# Designing a minibinder against a YbgC/FadM family acyl-CoA thioesterase

A β-strand's exposed edge offers backbone hydrogen bonds, but water already satisfies them. A binder has to replace that water while fitting the mixed charged and aromatic surface alongside. This is the problem posed by our target, a YbgC/FadM family acyl-CoA thioesterase from Alphaproteobacteria. All structures and binding effects here are computed by a prediction model, not measured.

Target sequence: MPVRIYYEDTDLSGVVYHANYLRFMERGRSEYFRCAGIARLASLDGPEPTAWTLRKVALEYFRPARLDDLVTVRTRCIALTGARMVAEQAIHARGELLVQGQVEACIMTRKSVQRFPARNCGYPKS

Starting minibinder, 84 residues: GSEEIEVEVEAELGEDAIILRIKEERYTEELGPLEIELTLIVPFDENWTKEDYIKAGDNFLNDVSVLLSEEALKEAKKKFEEAL

Predicted complex (target, then binder):
Amino acid sequence: MPVRIYYEDTDLSGVVYHANYLRFMERGRSEYFRCAGIARLASLDGPEPTAWTLRKVALEYFRPARLDDLVTVRTRCIALTGARMVAEQAIHARGELLVQGQVEACIMTRKSVQRFPARNCGYPKS
Amino acid sequence: GSEEIEVEVEAELGEDAIILRIKEERYTEELGPLEIELTLIVPFDENWTKEDYIKAGDNFLNDVSVLLSEEALKEAKKKFEEAL
């Protein structure tokens, strides 16, 4: 899955904010489900809305992406059972590996959950 | 809400890079268990001073601060600077 890097993704020096790679990876997992024809198990409507929620994140940051890069997000499903996904994901640009890791996500009831907010630097309240 | 947090941080000055590893495990009743493991790898650059490496570590921690507890951020900054 290709992602173009814009100013909004970067700091003032044109280097991508490290947390944004998780946002690109989330889009990659969504595209995996769409391309594989996998029915969505999460529901945003109804009395008890559910959403995919991260359970484990293990990432290695080797090199930064920069403004105007075209990065490729690769997603490989390792396990998919009921309401649980384990994926290996990697981000490349210009033939170089930038970030790689493993992500585990599960379907959960969506209440007062705050995940990787794009503009919020505050910590979640417990 | 109650939250249980366990943090492990390691920093290593290797032959080709300085490496920072942060592991944080959380549990909340709303979200259940969450495991976060972040590894920053900063290759050595002949033109970089110690202050450049400190800045790279600080930028990383600031960028990922939304993902980590204050305990993890504080310990990570300390361990990274000590390894330099």

The binder's third strand pairs with the target's R55 to Y61, and its helix lies against target Y17, H18 and L22. Each candidate carries one or two binder mutations and is compared with the reference, the best design so far.

## 1. What does V66Y do on the helix?

Predicted binding is essentially unchanged, so the reference stays. V66 only grazes target A19 and G122, whereas tyrosine rests against A19. However, the binder shifts and its V64 loses contact with target H18, which may cancel the gain.

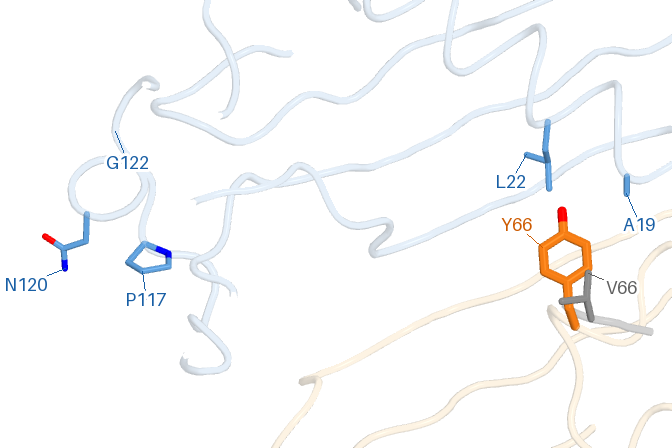
V66Y near target A19, L22 and G122, with the old side chain gray, the new one orange and target residues blue. Throughout, dashed lines are the polar contacts of just the one model drawn; the text counts only contacts that most of the models share.

## 2. How does the pairing strand take E37L+T39F?

Predicted binding is greatly reduced. In the reference, these residues make backbone hydrogen bonds to target V57, L59 and Y61, and touch A58 and E60. The candidate cannot be placed reliably. Two hydrophobic side chains may suit this partly charged face poorly, but their effects cannot be separated.

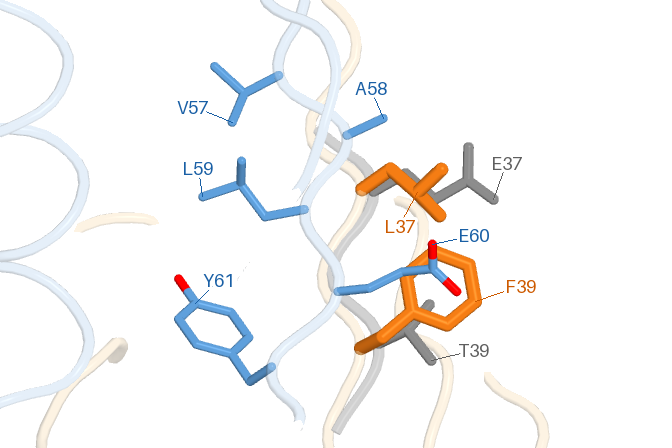
E37L+T39F laid onto the earlier pose, beside target V57 to Y61.

## 3. What about the subtler pair E37Q+D63E?

It comes out behind in the prediction, with its position on the target uncertain. Glutamine removes a charge beside target A58. Glutamate lengthens the binder's D63, which touches target Y17 and hydrogen-bonds to both the backbone and side chain of H18. Either mutation could be responsible.

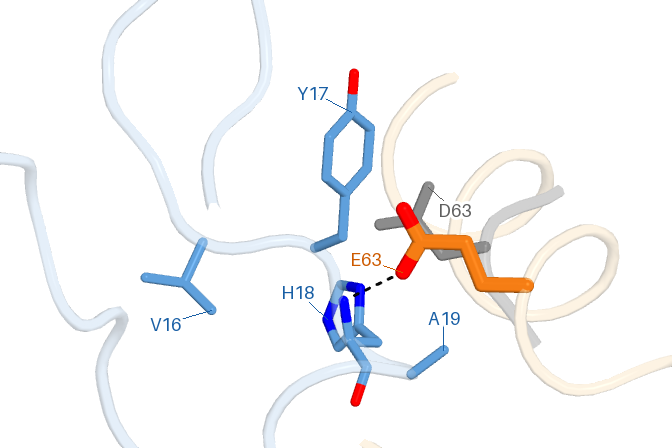
D63E beside target V16, Y17, H18 and A19.

## 4. How does E37K+F60L fare?

This candidate falls far behind in the prediction and has no dependable docking. Lysine reverses a charge on the strand, while leucine removes the helix's aromatic ring from against target H18 and Y61. The pair alone cannot tell us which matters.

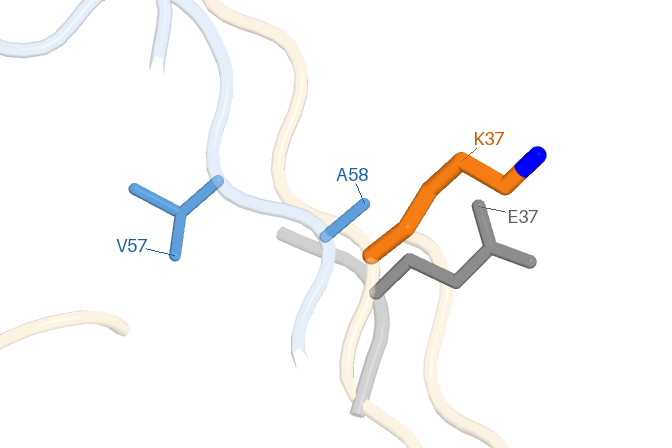
E37K beside target V57 and A58.

## 5. What does D63E do alone?

Predicted binding is reduced, and the binder's placement becomes uncertain. The charge is the same, so reach is the likely issue: an extra methylene may carry the carboxylate past its hydrogen-bonding position at target H18. This mutation could account for the loss in candidate 3.

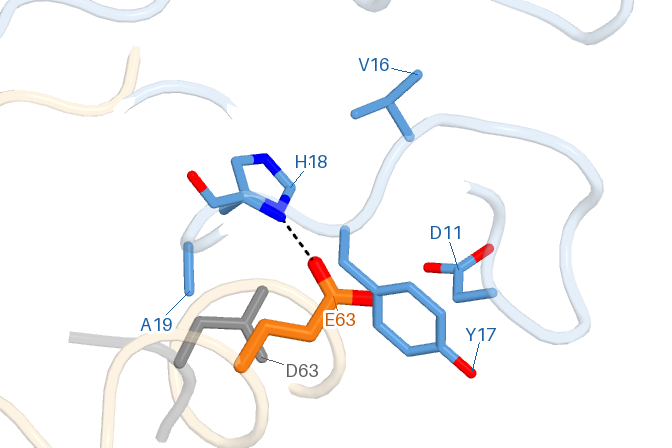
D63E near target D11, Y17 and H18.

## 6. What happens with F60T in the helix?

Predicted binding is sharply reduced, and no trustworthy complex emerges. Threonine is small, polar and less comfortable in helices. It probably cannot fill the space phenylalanine occupies against target H18 and Y61.

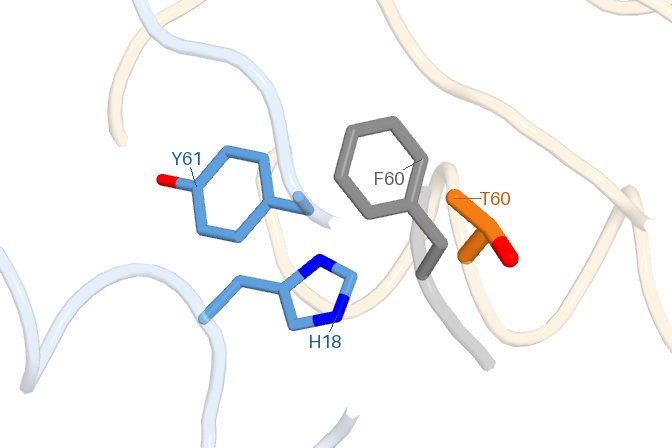
F60T beside target H18 and Y61.

## 7. And with the larger, nonpolar F60M?

This too comes out far behind in the prediction, without a settled placement. Methionine keeps much of the hydrophobic bulk, but it is flexible and has no flat face. The rings of target H18 and Y61 seem to need a particular shape as well.

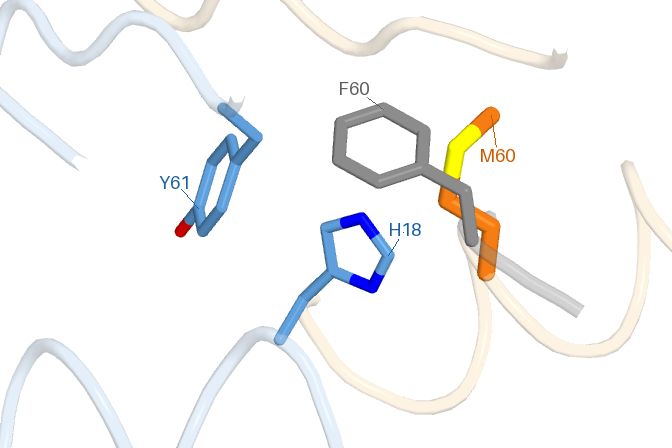
F60M beside target H18 and Y61.

## 8. What follows from I36K+D63Q?

Predicted binding is heavily reduced, and the model cannot locate the binder with confidence. I36, on the strand, only brushes target V57, though a charge here might disturb the binder's own fold. Glutamine replaces D63 with a longer, neutral partner for target H18. Both are plausible causes.

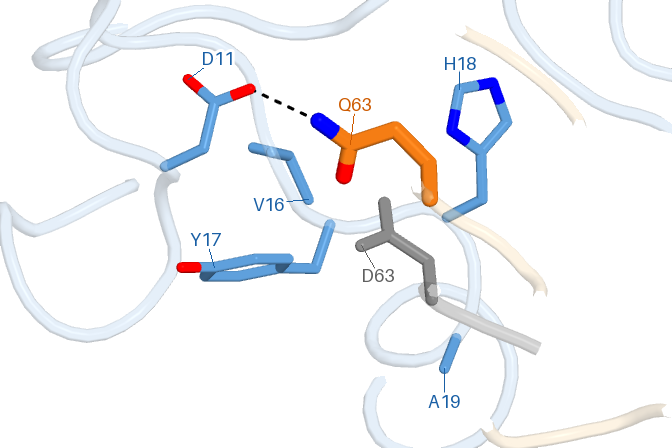
D63Q near target D11, Y17 and H18.

## 9. How does the strand respond to T39L+I41W?

The prediction puts it far behind, with no reliable arrangement. T39 and I41 bond to the backbone of target L59 and Y61 while touching E60 and F62. Both are β-branched, a shape that favors strands. Losing that shape or adding bulk may upset the pairing.

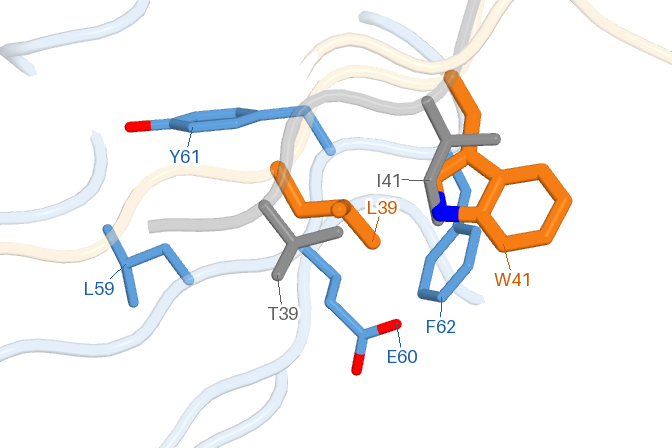
T39L+I41W along target L59, E60, Y61 and F62.

## 10. What does D63P do to the helix contact?

Predicted binding is greatly reduced, leaving the docking unresolved. Proline cannot reproduce aspartate's side-chain hydrogen bonds to target H18. It also lacks the backbone NH that a helix relies on, so it may distort the binder.

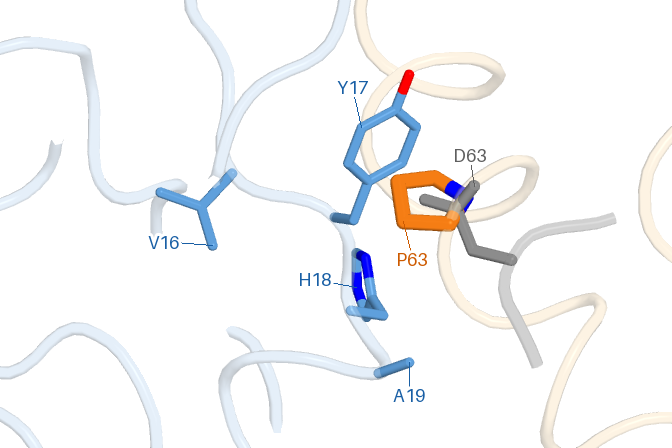
D63P beside target V16, Y17, H18 and A19.

## 11. What of E35D+P43I, spaced along the strand?

The pair lands far behind in the prediction and cannot be positioned with certainty. E35 bonds to the backbone of target R55 and V57 and lies against K56; aspartate is shorter and a poorer strand former. P43 scarcely meets target F62, but its rigidity may shape the binder. Neither mutation is isolated.

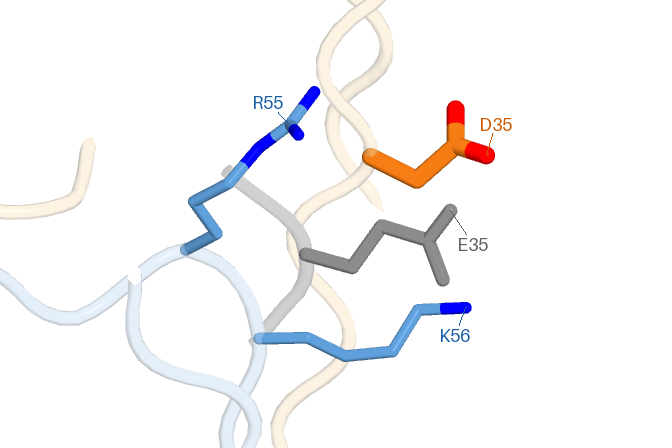
E35D beside target R55 and K56.

## 12. How does L67K fare further along the helix?

Predicted binding is strongly reduced, and the complex is poorly defined. L67 makes a hydrophobic contact with target L22. Lysine would bring a charge against that nonpolar side chain, probably at the cost of shedding water.

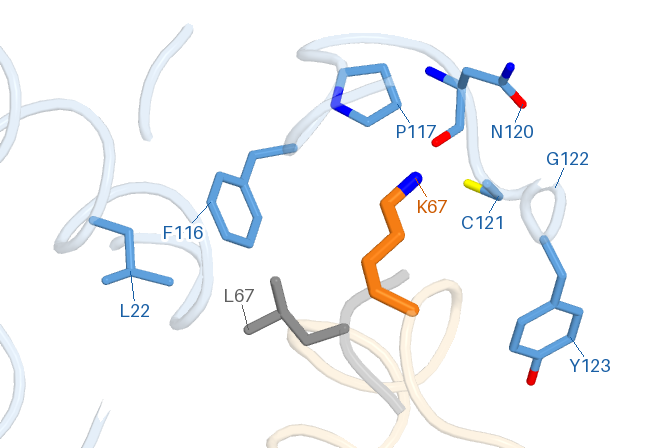
L67K laid onto the earlier pose, near target L22, F116 and P117.

## 13. What if E35K reverses a strand charge?

It comes out behind in the prediction, with an uncertain placement. Glutamate sits against target K56 and near R55, both positive, so lysine may be repelled. Together with candidate 11, this suggests that both charge and length could matter here.

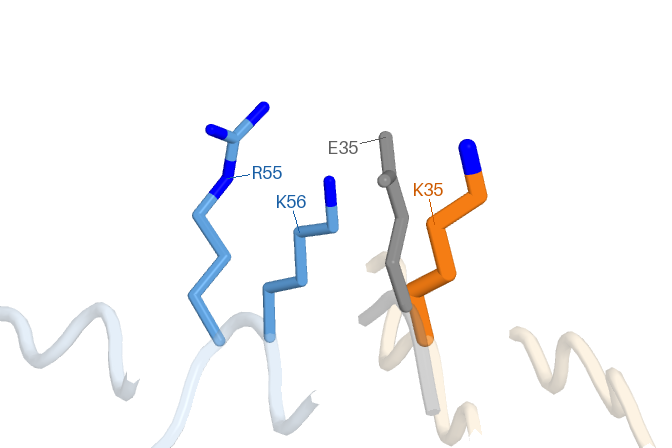
E35K beside target R55 and K56.

## 14. What comes of L31E+D52N, in strand and helix?

Predicted binding is greatly improved, and this candidate becomes the reference. L31 only skims target V113, while D52 and both new residues have no consistent target contact. The binder shifts, and its N59 gains a hydrogen bond to target D11. The effect may be indirect: the mutated residues' contacts do not explain it, and neither can be credited alone.

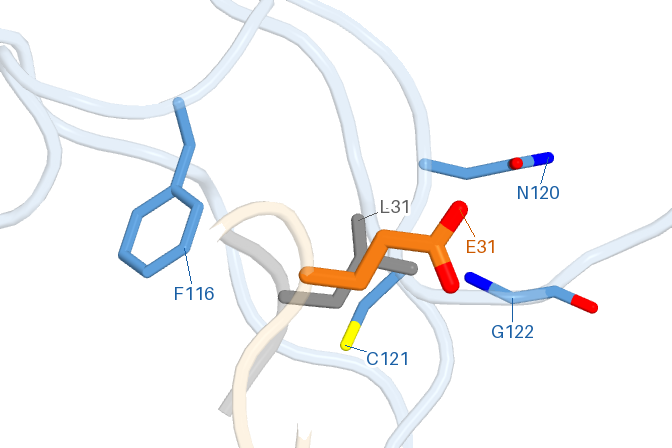
L31E with the old binder laid onto the new pose, near target F116, N120, C121 and G122.

## 15. How does the new reference take E29I+F60Y?

Predicted binding is greatly reduced, and no clear docking survives. E29 lies in a loop with no lasting target contact. Tyrosine keeps the ring that faces target H18 and Y61 but adds a hydroxyl, which may not fit. The other F60 results make it the likelier cause, though E29I is not excluded.

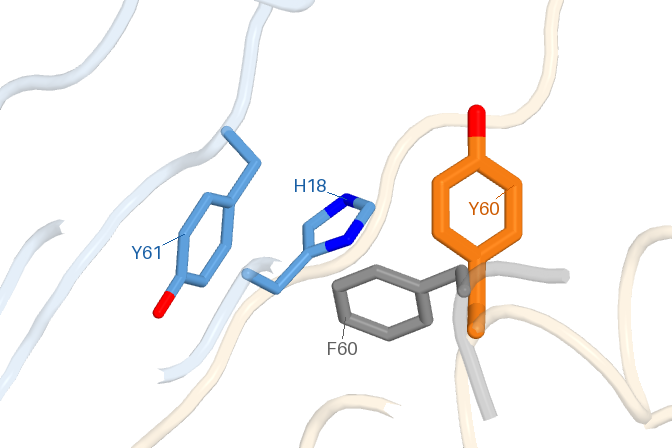
F60Y beside target H18 and Y61.

## 16. What does E37K do by itself on this reference?

It comes out ahead in the prediction and is carried forward. Like glutamate, lysine bonds to the backbone of target V57 and L59 and touches A58. The binder shifts again, bringing its L67 against target F116, which may contribute; the unchanged local contacts offer no explanation. This points to F60L as the problem in candidate 4, although the reference was different then.

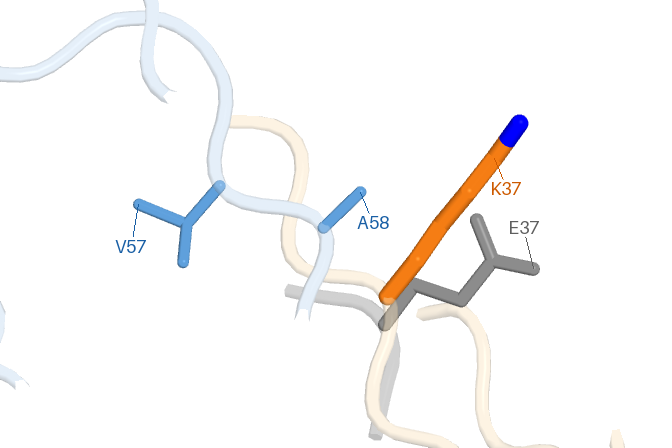
E37K beside target V57 and A58.

## What this target wants from a binder

The best design carries L31E+D52N+E37K. It is far ahead of the start in predicted binding, and its interface is modelled with confidence.

Final sequence: GSEEIEVEVEAELGEDAIILRIKEERYTEEEGPLEIKLTLIVPFDENWTKENYIKAGDNFLNDVSVLLSEEALKEAKKKFEEAL

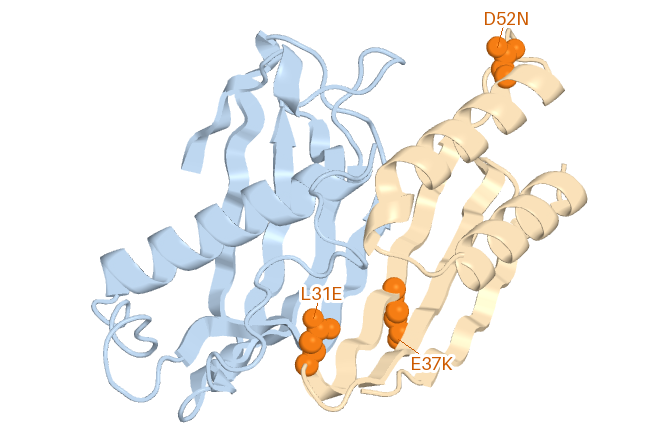
The final complex, with the target pale blue, the binder pale orange and the mutated side chains as orange spheres.

The predictions favor a strand whose positions 35, 37, 39 and 41 pair with the backbone of target R55 to Y61. They favor glutamate at 35 beside target K56, lysine at 37, and keeping β-branched T39 and I41, though those two were only changed in double mutants. The binder's L34 and L38 add side-chain contacts. E31 and N52 are favored as a pair, and in the final model E31 reaches target R55 and Q114.

On the helix, the predictions favor phenylalanine at 60 against target H18 and Y61, a short aspartate at 63 bonding to H18, and leucine at 67 among target A19, L22, F116 and P117. The binder's N59 adds hydrogen bonds to target D11 and S13, while tyrosine at 66 brought no predicted gain.

The predictions argue against replacing F60, lengthening D63 or making it proline, and placing lysine at 35 or 67. Bulky hydrophobic pairs along the strand also fared poorly.